# Nanobody mutations against a Verrucomicrobiota cyclic nucleotide-binding domain-containing protein

Target sequence: MTIPFPIRTLQVERRAAPVAHEDYDEARTVLREEPLFECLSDAQIDNLVKEARLNYFGRGERVIQEGAEGASMFVLLRGAARVWVSKNGTSIPVATLSAGDCFGEMSLLTGESRTATVQAESDCYVLEIGKPVMADVIRDSPDCLERLSELLARRKLENEGALKEAASLALNQRKEREYTATFLHRLRTFFEL

Starting nanobody, numbered sequentially along the chain: EVQLVESGGGLVQPGGSLRLSCAASGVTISKYTVGWFRQAPGKGREFVATHSSRRDTSRTNYADSVKGRFTISRDNAGNSVYLQMNSLRAEDTAVYYCLFKDLDGSATNPDNQYWGQGTQVTVSS

Structure prediction before any mutation:
Amino acid sequence: MTIPFPIRTLQVERRAAPVAHEDYDEARTVLREEPLFECLSDAQIDNLVKEARLNYFGRGERVIQEGAEGASMFVLLRGAARVWVSKNGTSIPVATLSAGDCFGEMSLLTGESRTATVQAESDCYVLEIGKPVMADVIRDSPDCLERLSELLARRKLENEGALKEAASLALNQRKEREYTATFLHRLRTFFEL
Amino acid sequence: EVQLVESGGGLVQPGGSLRLSCAASGVTISKYTVGWFRQAPGKGREFVATHSSRRDTSRTNYADSVKGRFTISRDNAGNSVYLQMNSLRAEDTAVYYCLFKDLDGSATNPDNQYWGQGTQVTVSS
Repeated sequence: MTIPFPIRTLQVERRAAPVAHEDYDEARTVLREEPLFECLSDAQIDNLVKEARLNYFGRGERVIQEGAEGASMFVLLRGAARVWVSKNGTSIPVATLSAGDCFGEMSLLTGESRTATVQAESDCYVLEIGKPVMADVIRDSPDCLERLSELLARRKLENEGALKEAASLALNQRKEREYTATFLHRLRTFFEL
Repeated sequence: EVQLVESGGGLVQPGGSLRLSCAASGVTISKYTVGWFRQAPGKGREFVATHSSRRDTSRTNYADSVKGRFTISRDNAGNSVYLQMNSLRAEDTAVYYCLFKDLDGSATNPDNQYWGQGTQVTVSS
């Protein structure tokens, strides 16, 4: 935020708030359906909803800026957003997000910077899950760590395009196992497990 | 190859109805979020509706401008998605595109999203 003038804030000072009662069931349903949380119990999902923050973004506002450090992941509750990446100094649209979509999870879970900009295309209500909340979830559910590592490995491999090539199935399976082991180690280190 | 083919567009008077269909091949839609977007001439693509189904639940989401008038549905056995559009207005004039997104894949990866070629809807007196 920059206030030229008014210097400080062009936006509402409170951007994120606890999930209100009237939004609880919708938020719970979306988080229950998220593959990253598949291994969590219903009670753990309820706790996740309690710890999540709901934030509003108007059309044109950025939820994630490419290159920024990220300490949160997000789930789009309502609205639509566009994903942009920079190529040769030009922003190029690469994907569209809609209600239920999760983003920012790789930065949160790996510590890597944001690889894309996410910009609201409509009024958006976005659930934010920060690193402390994820750390508590992982600590309370250590059995989930391997399944989470496997999902992250698959997403990493997909982002590299290997799963869509006519390349050797054995090569892709080897890469997936290698990434799974790598993410298992990184998650244990990153969350001090 | 994944192909999505929209149909059912056309010219209709204000207040009328149309039913759009999107037939998928090369992919099984049961594990996808499916949806509809639209684009009017000279404007950006606009969200219309989505339907996601996972495990024991399904969830629909609609743009405010179409709530109560449009209904999205899917037929997993027929590998198709539909959009019932009632009480059509001039501002609903656009090319309508269907969208399939892999629920297990990264939502920011363009390779996890499939778009149809579009079908024109024109609402005019």

Nothing was measured in the lab, and all structures and effects on binding are model predictions.

Mutant 1. Three CDR3 residues of the starting design changed: Leu103 to Val, Ser106 to Arg and Ala107 to Tyr. Leu103 had grazed target Pro35 and Arg155, Ser106 had rested on Arg155, and Ala107 on target Asp101. The calculation had no real preference, so the start remained the working design. In a shifted pose, Tyr107 lay against target Val83, Ala95, Leu97 and Phe103, while Arg106 paired with target Glu105 but approached the like-charged Arg155. Val103 made no lasting contact. Lost backbone hydrogen bonds to target Glu33 and Thr96 may have offset the gains.

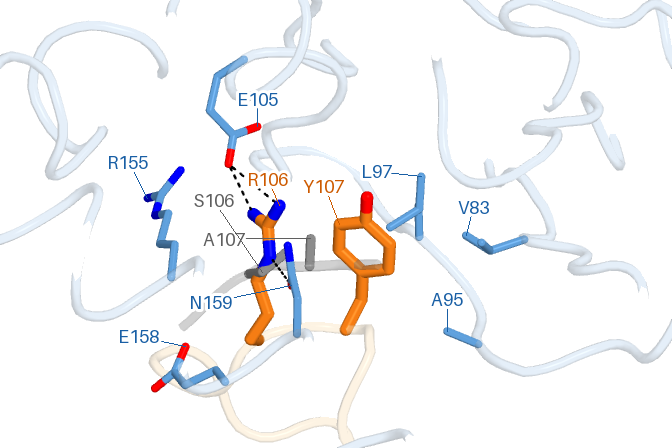
Ala107 to Tyr and Ser106 to Arg near target Val83, Leu97, Glu105 and Arg155, with old side chains gray, new ones orange and target residues blue. Here and below, any dashes link polar atoms that lie close in one sampled model; only those that persist from model to model count as bonds in the text.

Mutant 2. In CDR3, Gly105 to Asn was paired with Gln113 to Val. Gly105 had skimmed target Arg155 and Glu158, while Gln113 had lain against target Ala95 and Thr96, hydrogen-bonding to the Thr96 backbone. The pair was strongly disfavored. Asn105 gained a hydrogen bond to Glu158, but Val113 lost touch with the target. A short, nonpolar side chain probably could not replace glutamine's hold on that strand.

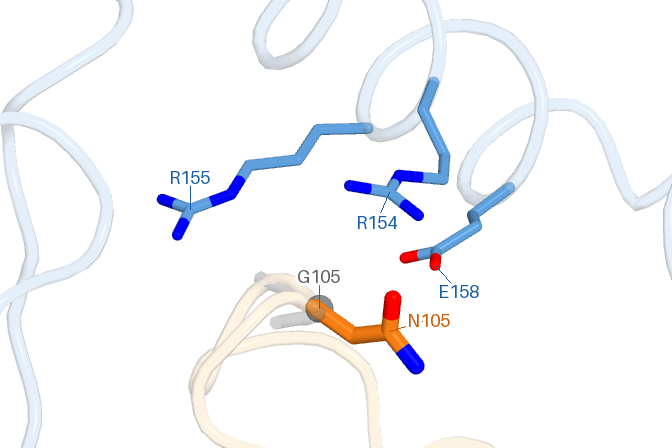
Gly105 to Asn beside target Arg154, Arg155 and Glu158.

Mutant 3. The CDR3 mutations were Pro110 to Val and Asp111 to Met. The proline had sat against target Val94, and the aspartate had no regular partner. The calculation strongly disfavored this mutant. Val110 kept the Val94 contact and added a hydrogen bond between their backbones, while Met111 stayed unengaged. These contacts do not explain the result, though losing proline's rigidity might.

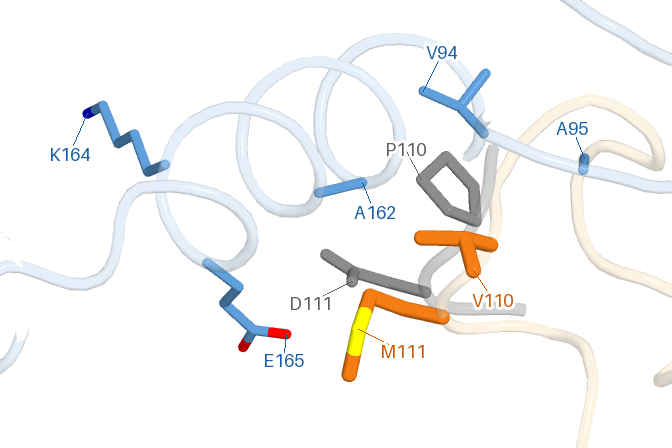
Pro110 to Val and Asp111 to Met near target Val94, Ala95 and Lys164.

Mutant 4. Arg59 to Ser in CDR2 came with Lys101 to Arg and Pro110 to His in CDR3. Arg59 had touched target Val30 and paired with Glu33. Lys101 had formed a salt bridge with target Asp101 and hydrogen bonds to Ser98 and the Thr96 backbone, and Pro110 had met target Val94. The combination was heavily disfavored, and no reliable complex was predicted. Any of the three could have been responsible.

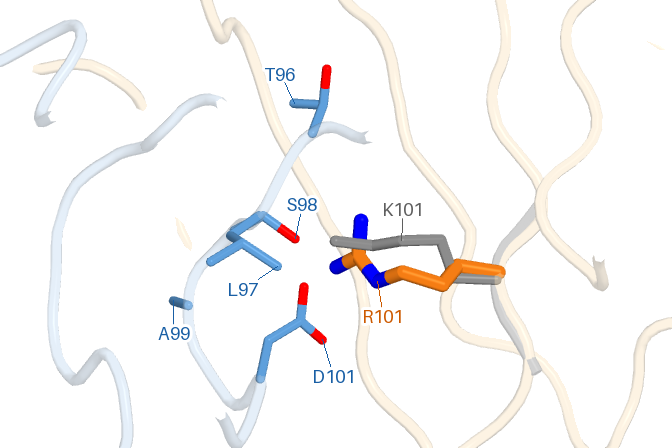
Lys101 to Arg, overlaid on the earlier pose, near target Thr96, Ser98 and Asp101.

Mutant 5. Ser52 to Arg in CDR2 accompanied Ser106 to Thr in CDR3. Ser52 had only just reached target Glu33, and Ser106 had leaned on target Arg155. Favored by the calculation, this became the working design. Arg52 formed salt bridges with target Glu33 and Asp101 and lay against Gly100, while Thr106 hydrogen-bonded to target Glu158. A long, positive side chain seems suited to this acidic patch, although either mutation could have contributed.

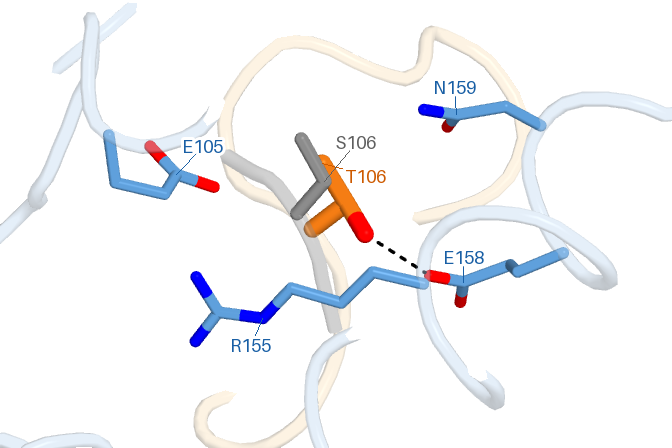
Ser106 to Thr among target Glu105, Arg155, Glu158 and Asn159.

Mutant 6. Thr33 to Ser in CDR1 was combined with Ala107 to Phe in CDR3. Thr33 had brushed target Ser98, and Ala107 had contacted target Asp101. The calculation disfavored the pair. Ser33 had no steady partner, and Phe107 covered Asp101 and target Cys102, but the binder's Arg54 lost its hydrogen bond to the target Glu33 backbone. That bond also went with Tyr107, suggesting that a large ring here disturbs contacts elsewhere.

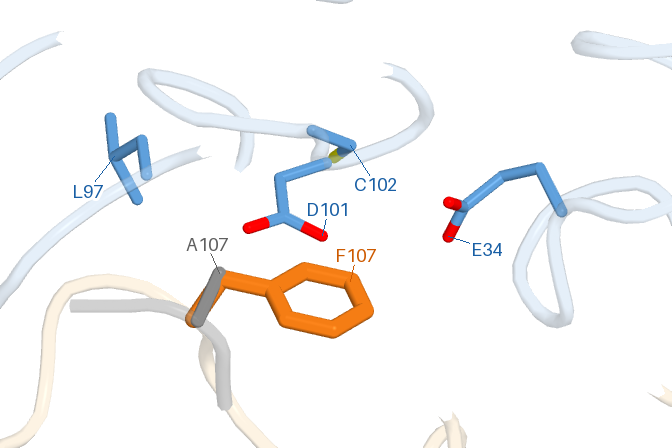
Ala107 to Phe near target Leu97, Asp101 and Cys102.

Mutant 7. This mutant carried Arg52 to Thr in CDR2, with Lys101 to Asn and Gln113 to Phe in CDR3. Arg52 had bridged target Glu33 and Asp101, Lys101 had also paired with Asp101, and both CDR3 residues had hydrogen-bonded to the target Thr96 backbone. It was strongly disfavored, with no dependable placement on the target. Removing positive charges and a strand contact together probably cost too much.

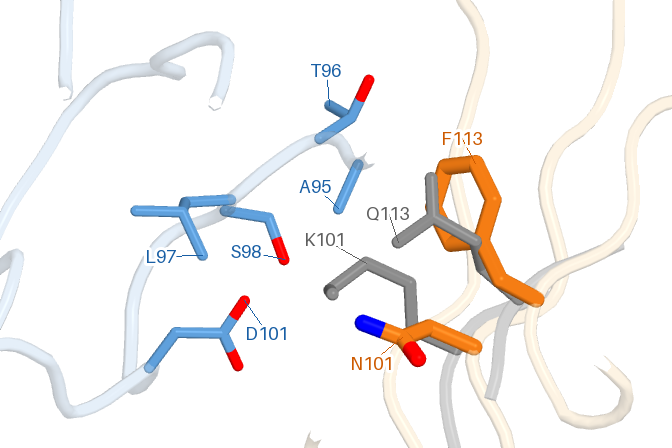
Lys101 to Asn and Gln113 to Phe, overlaid on the earlier pose, along target Ala95 to Ser98 and Asp101.

Mutant 8. The mutations were Thr57 to Asn in CDR2 and Thr108 to Leu in CDR3. Thr57 had touched Thr29 and hydrogen-bonded to Glu33 on a target helix, and Thr108 had rested on target Val83. The calculation came out strongly against them. Leu108 still met Val83, but Asn57 lost the hydrogen bond, and the binder's Arg52 parted from target Asp101. Asparagine may fit less well than a short hydroxyl side chain, though leucine's bulk could also have mattered.

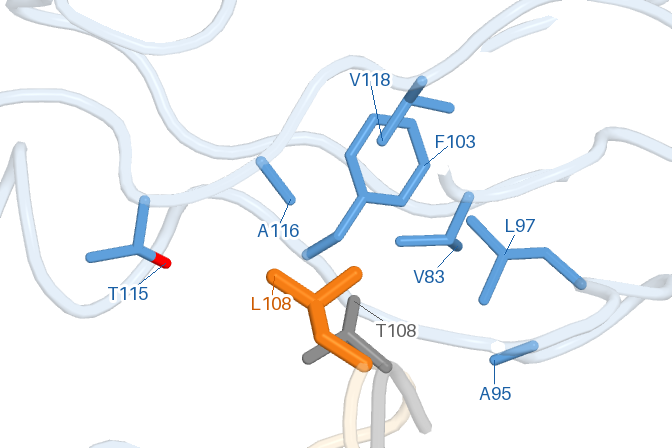
Thr108 to Leu near target Val83, Ala95, Leu97 and Phe103.

Mutant 9. Arg54 to Phe and Arg59 to Leu in CDR2 joined Leu99 to Pro in CDR3. Arg54 had hydrogen-bonded to the target Glu33 backbone, Arg59 had paired with target Glu26 and touched Val30, and Leu99 had grazed target Thr96. The set was heavily disfavored and yielded no trustworthy pose. Hydrophobic side chains likely suit this acidic helix poorly, and proline may have distorted the base of CDR3.

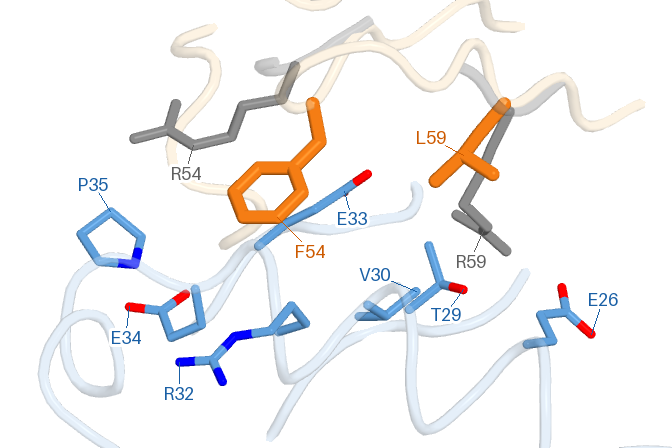
Arg59 to Leu and Arg54 to Phe, overlaid on the earlier pose, near target Glu26, Val30 and Glu33.

Mutant 10. Arg54 to Glu in CDR2 was made with Leu99 to Ile and Thr106 to Ser in CDR3. Arg54 had held the target Glu33 backbone, Leu99 had skimmed target Thr96, and Thr106 had hydrogen-bonded to target Glu158. This mutant was disfavored. Glu54 still touched Glu33 but without the hydrogen bond, Ser106 traded Glu158 for target Arg155, and Ile99 behaved like leucine. Repulsion between Glu54 and Glu33 is a plausible cause.

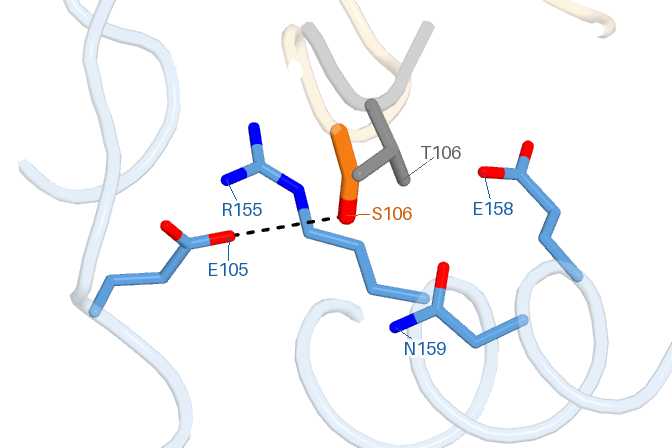
Thr106 to Ser near target Arg155, Glu158 and Asn159.

Mutant 11. In CDR3, Gly105 to Asn came with Gln113 to Ile. The glycine had lightly touched target Glu158, and the glutamine had lain along target Ala95 and Thr96, bonded to the latter's backbone. The calculation strongly disfavored the pair and found no convincing complex. Like valine and phenylalanine, isoleucine has no side-chain group for hydrogen bonding. However, Asn105 was also in mutant 2 and may share the blame.

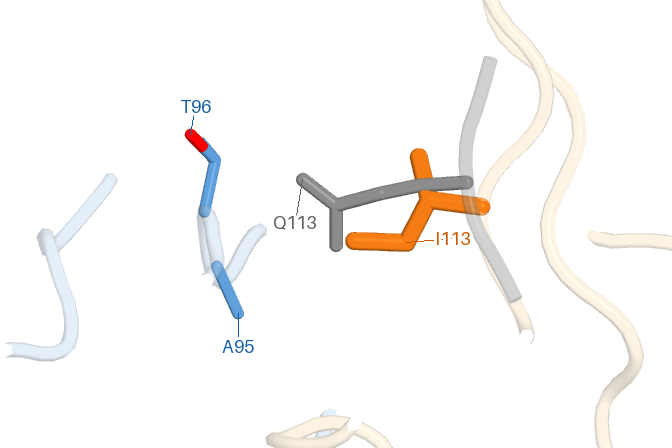
Gln113 to Ile beside target Ala95 and Thr96.

Mutant 12. CDR2 received Arg54 to Lys and Thr57 to Ser. Both old residues had hydrogen-bonded to target Glu33, Arg54 through that residue's backbone, and Thr57 had also touched target Thr29. The calculation favored this mutant, and it was carried forward as the working design. Lys54 and Ser57 kept both bonds, while the Thr29 contact and the salt bridge from the binder's Arg52 to target Asp101 disappeared. Charge and hydroxyl were preserved, but the contacts do not account for the gain.

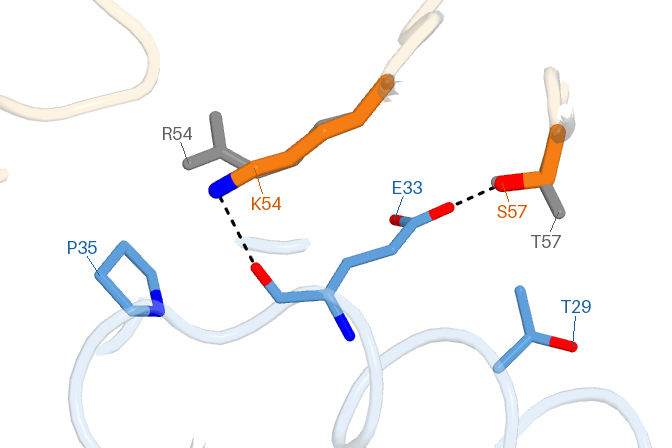
Arg54 to Lys and Thr57 to Ser near target Thr29, Glu33 and Pro35.

Mutant 13. Arg55 to Ser in CDR2 was paired with Pro110 to Gly in CDR3. Arg55 had no lasting contact in the working design, while Pro110 had sat on target Val94. The result was strongly disfavored. The nanobody took a different pose, with Gly110 faintly touching target Arg53 and Ser55 unengaged. Glycine probably loosened the loop as well as removing the hydrophobic contact.

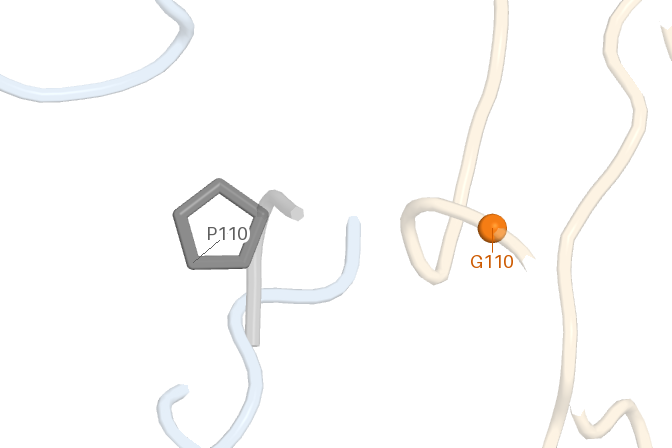
Pro110 to Gly, with the old binder overlaid on the new pose and no target residue near enough to draw.

Mutant 14. Ser57 to Asp in CDR2 accompanied Leu103 to Val and Asp111 to Arg in CDR3. Ser57 had hydrogen-bonded to target Glu33, Leu103 had brushed target Pro35, and Asp111 had rested against target Lys164. The calculation heavily disfavored the trio. Asp57 lost its hydrogen bond, Arg111 left Lys164 and only grazed target Gly161, and Val103 changed little. Both new charges were placed where the target carried the same sign, which likely hurt.

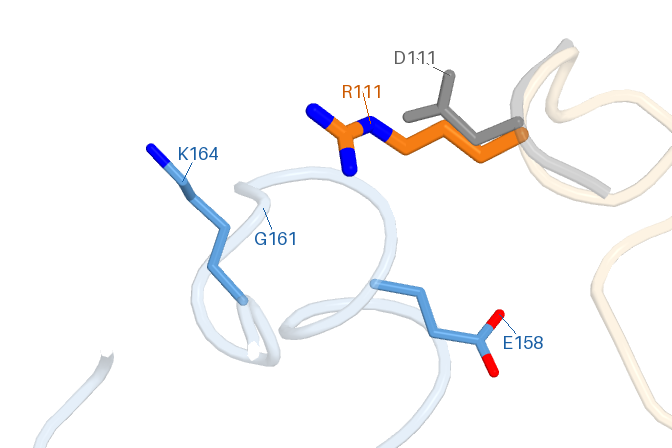
Asp111 to Arg near target Glu158, Gly161 and Lys164.

Mutant 15. The CDR3 mutations were Pro110 to Gly and Asn112 to Ser. Pro110 had contacted target Val94, and Asn112 had hydrogen-bonded to target Glu158. This pair was strongly disfavored, and no pose could be assigned with confidence. Sharing Gly110 with mutant 13, it strengthened the suspicion that the loop depended on proline.

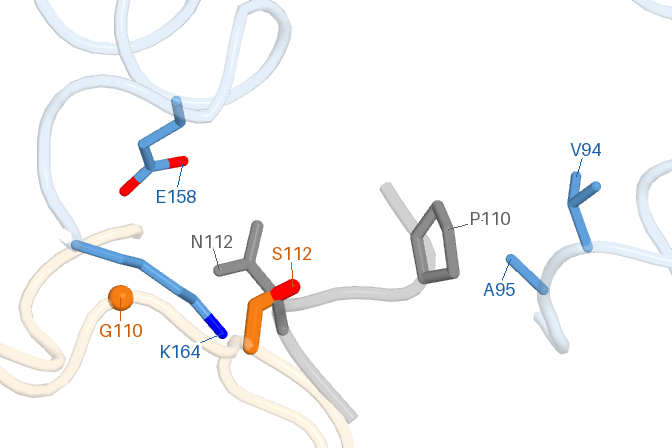
Asn112 to Ser and Pro110 to Gly, overlaid on the earlier pose, near target Val94, Glu158 and Lys164.

Mutant 16. Arg52 to Tyr in CDR2 joined Leu103 to Phe and Pro110 to Arg in CDR3. Arg52 had paired with target Glu33 and touched Gly100, Leu103 had skimmed target Pro35, and Pro110 had met target Val94. The calculation disfavored the mutant, which docked differently. Tyr52 reached target Arg62 and Gln65, Phe103 settled among target Phe57, Val63 and Phe74, and Arg110 bonded to the backbone of target Lys50 and Ala52. The new contacts apparently did not make up for those abandoned.

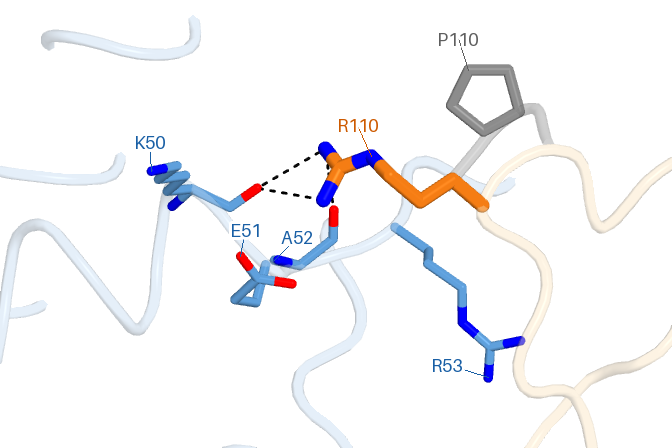
Pro110 to Arg near target Lys50 to Arg53, with the old binder overlaid on the new pose.

Mutant 17. Asp56 to Gly in CDR2 came with Ala107 to Pro and Asn112 to Ser in CDR3. Asp56 had no regular partner, Ala107 had touched target Asp101, and Asn112 had hydrogen-bonded to target Glu158. The combination was favored and became the working design. Pro107 kept the Asp101 contact, Gly56 and Ser112 made no steady contacts, and the binder's Leu99 settled onto target Thr96. Proline may have stiffened CDR3, and removing Asp56 may have eased repulsion from the acidic surface. Ser112 was tolerated here, pointing further to Gly110 in mutant 15.

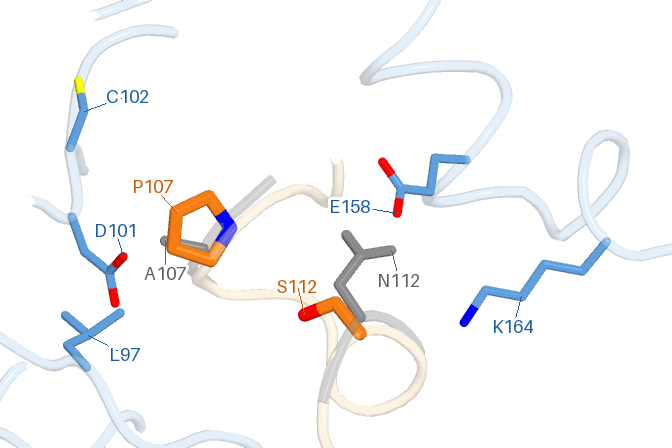
Ala107 to Pro and Asn112 to Ser near target Leu97, Asp101, Glu158 and Lys164.

Mutant 18. Two CDR3 positions were reverted, Thr106 to Ser and Ser112 to Asn. Thr106 had hydrogen-bonded to target Glu158, and Ser112 had been unengaged. The calculation neither favored nor disfavored the change, and the working design stood. Ser106 bonded to Glu158 through its own backbone, and Asn112 only brushed that residue. The binder's Pro107 gained target Leu97 while its Trp115 lost target Thr96. Both mutated positions seemed to accept either small polar residue.

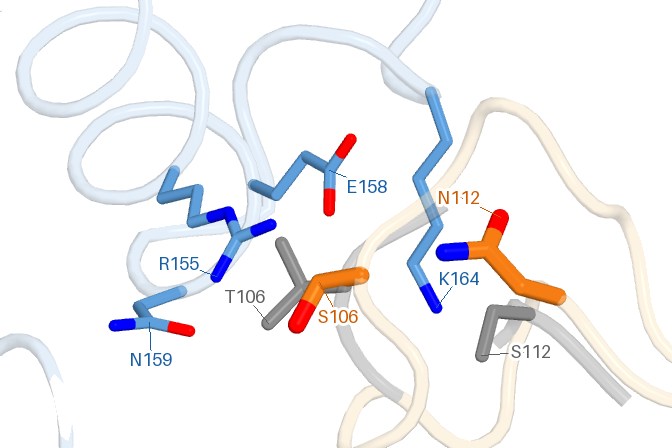
Thr106 to Ser and Ser112 to Asn near target Arg155, Glu158 and Lys164.

The best design was mutant 17, which also carried the mutations of mutants 5 and 12. It was strongly favored over the start, with a confidently predicted interface.

Final sequence: EVQLVESGGGLVQPGGSLRLSCAASGVTISKYTVGWFRQAPGKGREFVATHRSKRGSSRTNYADSVKGRFTISRDNAGNSVYLQMNSLRAEDTAVYYCLFKDLDGTPTNPDSQYWGQGTQVTVSS

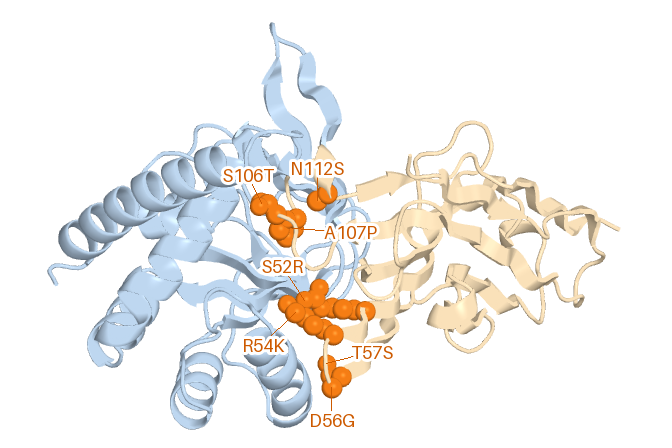
The final complex, with the target pale blue, the nanobody pale orange and side chains that differ from the start as orange spheres.

Against this target, the predictions favor a CDR2 that meets the acidic helix at Glu33 with positive side chains at 52 and 54 and a small hydroxyl side chain at 57. In CDR3, they favor Lys101 and Gln113 hydrogen-bonding to the target Thr96 backbone, with Lys101 also pairing with target Asp101. Pro110 on target Val94, a compact residue such as proline at 107, and threonine or serine at 106 facing target Glu158 complete the loop. The unmutated framework residues Phe37, Phe47 and Trp115 supply aromatic packing around target Ala80 and Thr96.

The predictions argue against acidic residues at 54 or 57, a positive one at 111 near target Lys164, hydrophobic replacements for Gln113, and replacing Pro110. Large rings at 107 added contacts without an overall gain. Because every mutant combined mutations, each of these single-position preferences is an inference.